# Designing a minibinder against a bS18 acetyltransferase

The target, [ribosomal protein bS18]-alanine N-acetyltransferase from Chloroflexota: MSMEIRRMTLEDLPAVIELDKLSFSLPWPERSFRFELTDNPASRCWVAEMDGRIVGMLVAWMLVDEAHIATLATHPDHRRQGIARKLLEHALRYMSREGAISSFLEVRESNAAAREMYRKFGYEETGRRKRYYKDTGEDAILMTLNGLDRYNT

The starting design, a 91-residue minibinder: MNIIKFLYNKTQRFHELKVEYEKTGKEETLEEMQKVAEEFIEAYKKEVGDEEAEMTEALEELAEEAKKSAEGREKLLKLMKQAQFDLGRSQ

Structure prediction before any mutation:
């Protein structure tokens, strides 16, 4: 089974938008993904491709020395194949080489699978934003990873 | 230039000047850092208006602290990144 992680392009947007809708109750509109690819200099965007199909995507923002994971999704038909973990490792390694020393993210309190995956990378829960997700009123758990220079070795 | 790109460029420039000042101690570098911070805050304030007055006030307070100490400059940079992140998320 051959999988490739590569930079996202504008040609990927139809597949990325569909994937986002399948994955989240508050999907991003097309203009937001387009903004990330064309107008946001902080943006670092990847896709995972398998047999010519987009099976995962990640958008991150590199702000000086901080890597913010803005969104990460895998196609439901490809769950439990480690795609999300491979995307995250790729992104963190890339941004660490660019100078990132820490990473942040928000995750739904109820998303135990994602929280465990991030914990395995070494993220720690460092805060909470009450009623962060407007669709459910659910809190976000803030998670932080320090020591990204470990990926430079 | 859109506001996100403007703020990004100012944050990057502030960081570059901070690193340079730590190496050289040149007063002109510190003065340029102050100017960059003021430009960031002015643009941010125009964009968010009164809805983010607490963040704007915190940025202004840290800009004064940044004139006085390395710790103040570190705190201001961190807050500039947070302000930029919050605004970018709203896009």

The site includes a helix bearing target Phe35 and Asp39, a loop with Pro41 and Ala42, and strands carrying Trp61, Leu63, His68, Glu106 and Arg129. Between two strands, Val64 sits beside the acidic Asp65 and Glu66. The binder meets this surface mainly with helices 1 and 4.

All structures and changes in binding here are computed, not measured. Each step mutates the parent, the best design so far, and is compared with it.

## Helix 1 and the N-terminus

Step 1 pairs Lys5Glu with Glu51Ser, and predicted binding is stronger. In helix 1, Glu5 lies against target Pro41 as the lysine did, while loop position 51 has no lasting target contact in either form. Binder Lys81 loses its contact with target Leu63. These contacts do not explain the gain, and neither mutation can be credited alone. Both pass into the new parent.

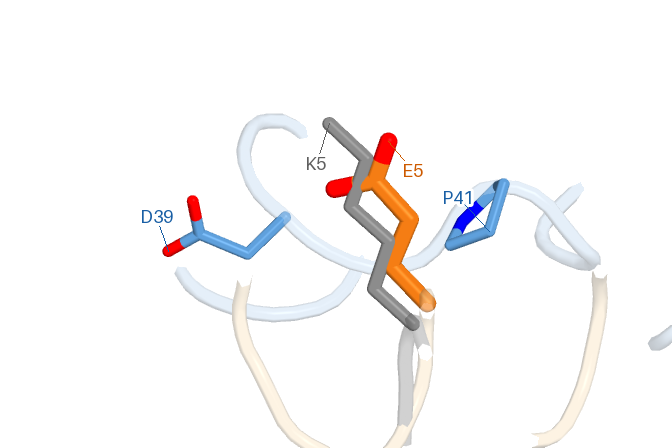
Lys5Glu beside target Asp39 and Pro41, with the old side chain gray, the new one orange and target residues blue. Dashes in these pictures mark polar contacts in a single prediction; the text goes by what most predictions agree on, which may be fewer bonds.

Step 2, Gln12Tyr with His15Leu, is predicted to diminish binding greatly. In the parent, both helix 1 residues rest on target Val64, and Gln12 hydrogen-bonds to its backbone. The variant cannot be placed reliably on the target. A bulky tyrosine may be unable to reproduce the amide's bond, though Leu15 could also be responsible. The parent stays.

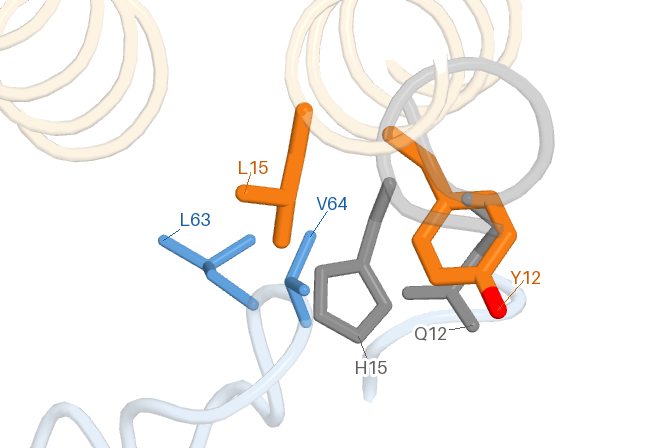
Gln12Tyr and His15Leu near target Leu63 and Val64.

Step 3 makes Asn2Glu alone, and predicted affinity falls sharply. Asn2, in the binder's N-terminal loop, hydrogen-bonds to the backbone of target Asp39. Glu2 holds no lasting contact, and the binder shifts position. Glutamate's side chain cannot donate a hydrogen bond and brings negative charge toward an aspartate, either of which could explain the loss. Asn2 is retained.

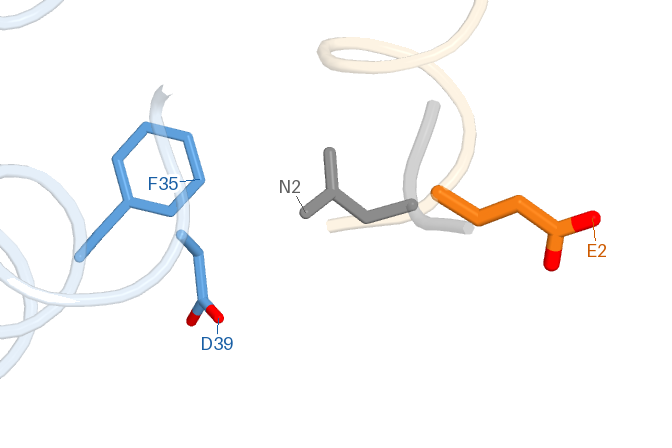
Asn2Glu with target Phe35 and Asp39.

## The Pro41 loop and the strand surface

With Glu5Asp and Phe85Leu in step 4, the modelled interaction gets weaker. Asp5 still leans on target Pro41. In helix 4, Phe85 covers target Trp61, Leu63, His68 and Glu106; leucine keeps the others but no longer reaches Glu106. Binder Arg89 gains a hydrogen bond to His68. A flat ring may cover this surface better than a smaller branched chain, but the effect of Asp5 cannot be separated. Neither is kept.

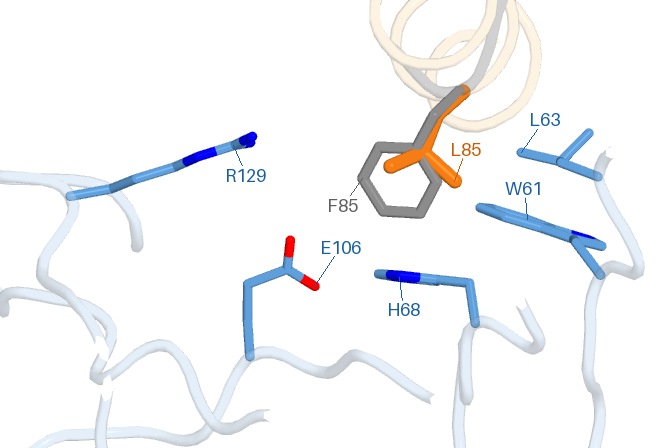
Phe85Leu among target Trp61, Leu63, His68, Glu106 and Arg129.

Step 5 combines Glu5His and Gln82Lys, and predicted binding is much weaker. His5 preserves the contact with target Pro41. In helix 4, Gln82 only grazes target Arg129, whereas Lys82 puts a positive charge close to it, so repulsion is a plausible cause. Binder Asn2 also loses its bond to target Asp39, although Lys81 regains target Leu63. The parent is unchanged.

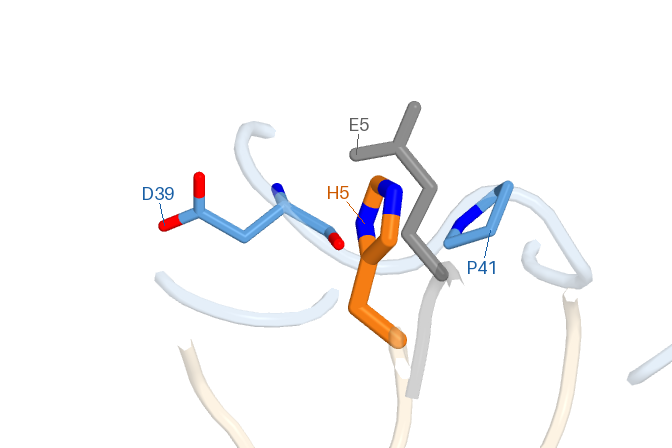
Glu5His beside target Asp39 and Pro41.

Step 6, the single mutation Phe85Tyr, is predicted to boost binding. The ring still lies against target Trp61, Leu63 and His68, and its new hydroxyl hydrogen-bonds to Glu106. Tyrosine probably suits this spot because it covers an aromatic patch while offering a polar tip to the acid at its edge. Tyr85 is carried forward.

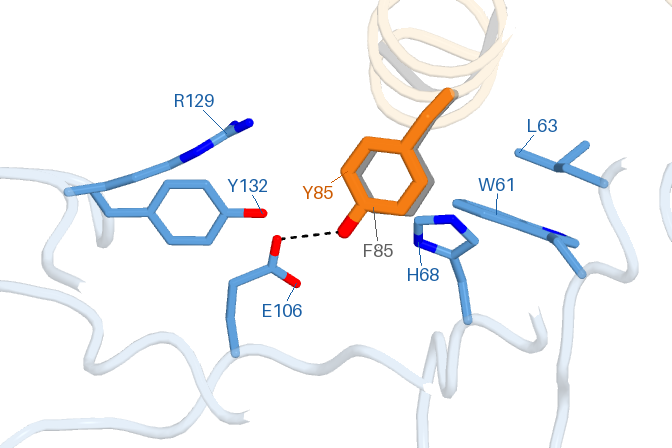
Phe85Tyr with target Trp61, Leu63, His68, Glu106, Arg129 and Tyr132.

In step 7, Glu5Leu and Thr11Val leave predicted binding greatly reduced. Leu5 contacts target Pro41 as glutamate did, and helix 1 position 11 merely brushes target Val64 before and after. Binder Gln84 loses its contact with target Leu63. The added hydrophobicity brings no new partners, and the contacts leave the size of the loss unexplained. Both mutations are dropped.

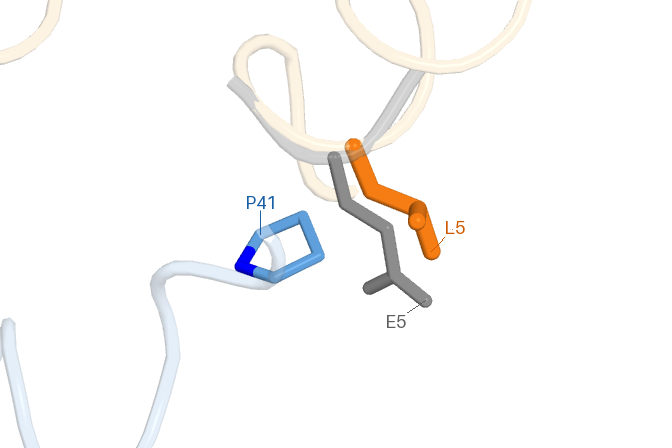
Glu5Leu next to target Pro41.

## Helix 4 and the C-terminus

Step 8 introduces Asp86Asn and Arg89Gln in helix 4, and predicted affinity rises. At position 86, a salt bridge to target Arg129 becomes a hydrogen bond. Arg89 had rested on target Trp61 and bonded to Tyr132; Gln89 instead bonds through its backbone to Trp28.

The surroundings rearrange too. Binder Tyr8 and Lys81 gain contact with target Leu63, and binder Ser90 with target Ala70. Meanwhile, Gln12 stops packing against target Val64 and Tyr85 loses its bond to target Glu106. The benefit may come from this overall reseating. Both mutations join the parent.

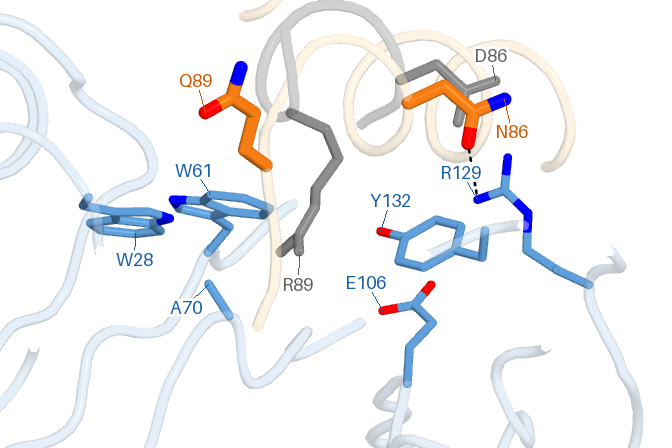
Arg89Gln and Asp86Asn with target Trp28, Trp61, Ala70, Glu106, Arg129 and Tyr132.

Step 9 applies Asn86Asp and Gln91Leu, and predicted binding is improved. Asp86 restores the salt bridge to target Arg129. The terminal Gln91 had hydrogen-bonded to target Asp20, Thr71 and the backbones of Leu26 and Ala70, and rested against Phe24 and Trp28. Leu91 gives all this up and only skims target Ser32.

Binder Tyr85, Gln89 and Ser90 lose their contacts with target Leu63, Trp28 and Ala70, respectively. In exchange, binder Ile4 reaches target Trp61 and binder Lys78 pairs with target Glu66. The salt bridges and added packing may outweigh the tail's contacts; a long list of contacts need not mean a better design. Both mutations are kept.

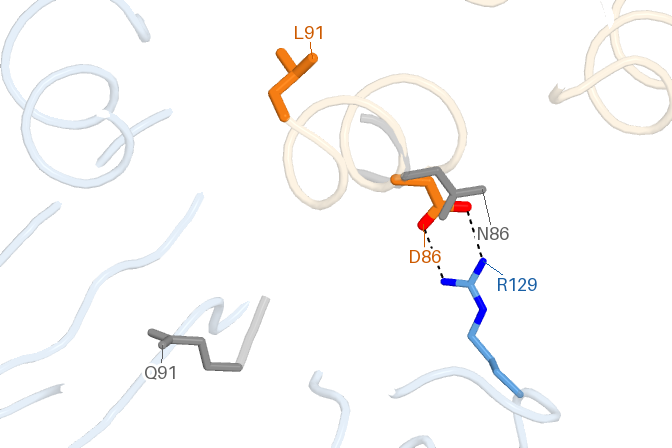
Gln91Leu and Asn86Asp with target Arg129, the old binder laid onto the new pose.

Step 10, Lys81Gln with Asp86Gly, makes the modelled interaction far weaker. In the parent's helix 4, Lys81 lies across target Leu63 and Val64 and forms salt bridges with Asp65 and Glu66, while Asp86 pairs with Arg129. The variant has no dependable placement. Removing both charges is a likely cause, and glycine may also loosen the helix. The parent stands.

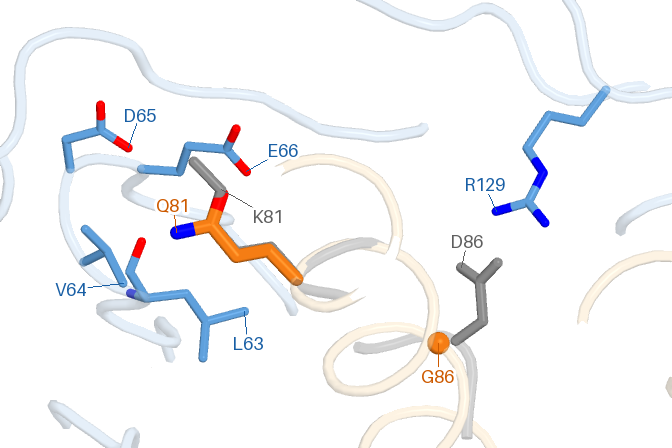
Lys81Gln and Asp86Gly near target Leu63, Val64, Asp65, Glu66 and Arg129, the variant laid onto the earlier design's pose.

Step 11 brings Tyr85Phe and Gln89Met, and predicted affinity falls steeply. Phe85 keeps target Trp61 and His68 and adds Phe104. Met89 settles on Trp61, which Gln89 only brushed, and binder Asn2 gains contact with target Phe35. The extra packing does not explain a loss. Step 6 also favored tyrosine, but this parent already lacks the bond to Glu106, so that bond cannot be the whole explanation. Neither mutation is adopted.

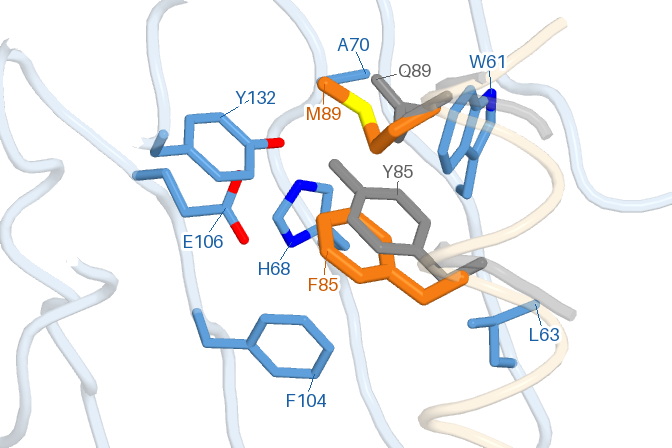
Tyr85Phe and Gln89Met among target Trp61, His68, Phe104, Glu106 and Tyr132.

## Helix 1 along Pro41 and Leu63

After Tyr8Met and Thr11Met in step 12, predicted binding is far weaker. The parent's Tyr8 spans target Pro41, Ala42 and Leu63, while Thr11 hardly reaches Val64. No trustworthy arrangement emerges for the variant. A flexible methionine may replace that broad ring poorly, though Met11 may contribute. Both are discarded.

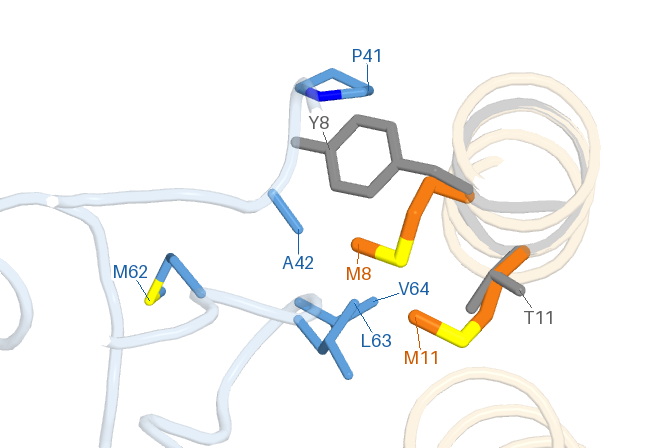
Tyr8Met and Thr11Met near target Pro41, Ala42, Leu63 and Val64, the variant laid onto the earlier design's pose.

Step 13, Glu5Tyr alone, is predicted to diminish binding severely. Glu5 rests on target Pro41, whereas the tyrosine variant cannot be positioned with confidence. Aromatic rings often stack well on proline, but here glutamate's shape or charge seems to matter more. This fits the earlier variants with Lys, Asp, His or Leu, although each carried a second difference. Glu5 stays.

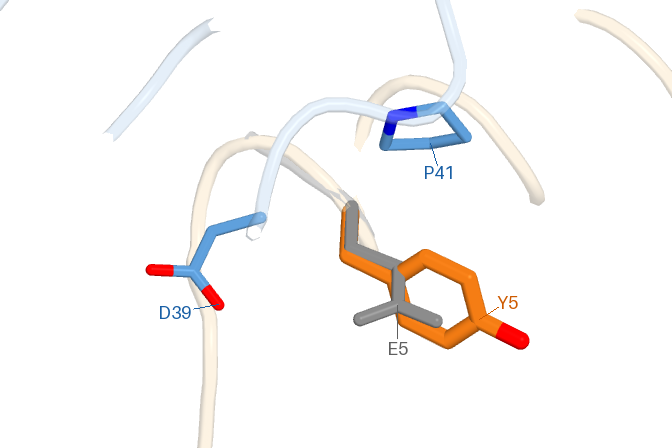
Glu5Tyr beside target Asp39 and Pro41, the variant laid onto the earlier design's pose.

## Helix 4 across Leu63 and the acidic turn

Step 14 joins Gln84Glu to Tyr85Phe, and predicted binding is heavily reduced. In the parent, Gln84 lies on target Leu63, and Tyr85 on Trp61 and His68. The variant's placement is uncertain. A charge against leucine may be costly, and the missing hydroxyl may add to that. The parent is retained.

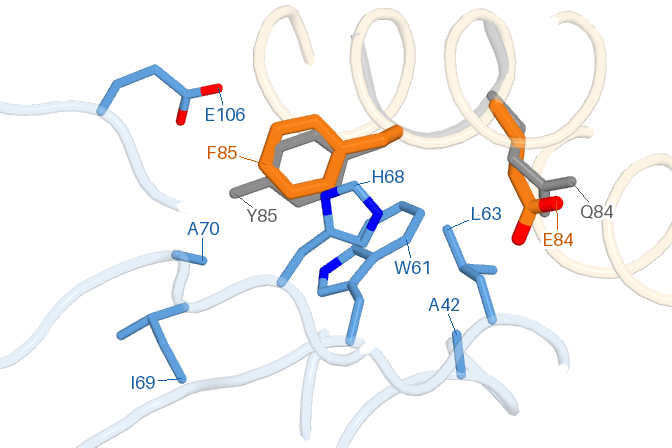
Tyr85Phe and Gln84Glu near target Trp61, Leu63, His68 and Glu106, the variant laid onto the earlier design's pose.

With Lys81Gly and Tyr85Phe in step 15, predicted affinity falls. Gly81 loses the salt bridges to target Asp65 and Glu66 and scarcely meets Leu63. Phe85 holds target Trp61 and His68 and adds Ala70. Binder Leu77 now reaches target Val64 and binder Lys78 pairs with target Asp65, although binder Glu74 also nears that acid. The new contacts may partly compensate, which could explain a milder loss than in step 10. The variant is set aside.

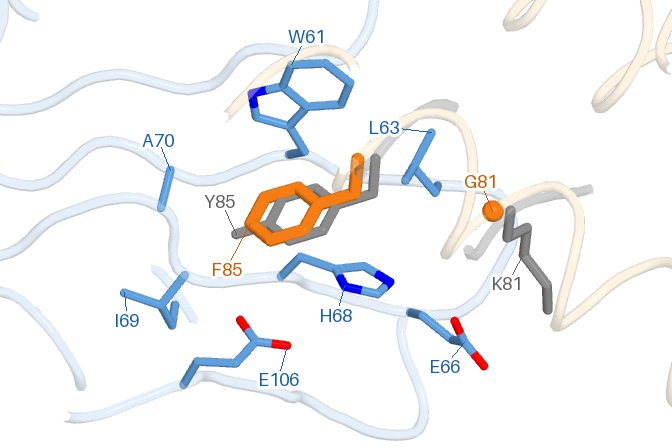
Tyr85Phe and Lys81Gly with target Trp61, Leu63, Glu66, His68 and Ala70.

In step 16, Lys81Thr and Leu91Tyr make the modelled interaction much weaker. The variant has no reliable position on the target. Short, neutral threonine cannot reproduce lysine's reach to target Asp65 and Glu66, which is a likely cause. Leu91 only skimmed target Ser32, but a bulky tyrosine there could also interfere. Neither is kept.

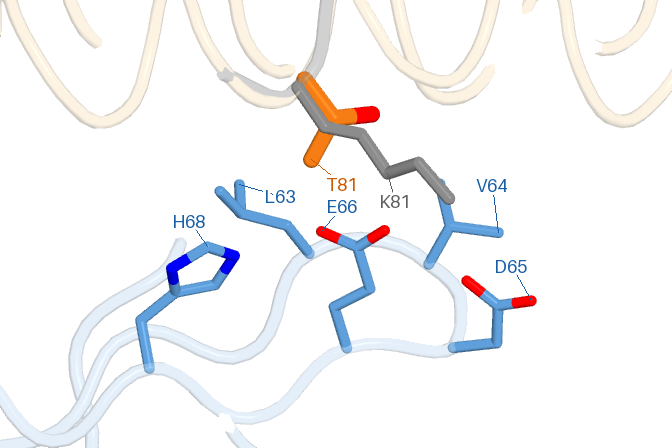
Lys81Thr near target Leu63, Val64, Asp65, Glu66 and His68, the variant laid onto the earlier design's pose.

## What the target wants from a binder

The best design is the one from step 9: MNIIEFLYNKTQRFHELKVEYEKTGKEETLEEMQKVAEEFIEAYKKEVGDSEAEMTEALEELAEEAKKSAEGREKLLKLMKQAQYDLGQSL

It differs from the start by Lys5Glu, Glu51Ser, Phe85Tyr, Arg89Gln and Gln91Leu. Its predicted binding is far stronger, and its interface is modelled with confidence.

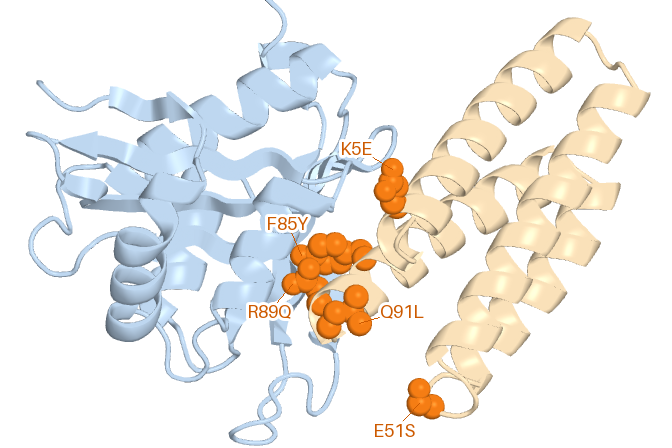
The final complex, with the target pale blue, the binder pale orange and side chains that differ from the start as orange spheres.

At the binder's N-terminal end, the predictions favor Asn2 bonding to the backbone of target Asp39, and Glu5 against Pro41. Along helix 1, they favor keeping hydrophobic Ile4 on target Phe35 and Trp61, aromatic Tyr8 across Pro41, Ala42 and Leu63, and Gln12 and His15 at Val64.

In helix 4, they favor complementary charges around an aromatic center: Lys78 and Lys81 facing the target's acidic turn, Asp86 facing Arg129, neutral Gln84 on Leu63, and Tyr85 on Trp61 and His68. Extensive contacts from the tail appear dispensable.

Single mutations support Asn2, Glu5 and Tyr85; the other preferences rest on paired mutations or modelled contacts. The predictions argue against glutamate at 2 and tyrosine at 5. More tentatively, they argue against a positive charge at 82, an acid at 84, removing Lys81's charge, and adding hydrophobic side chains merely to gain packing.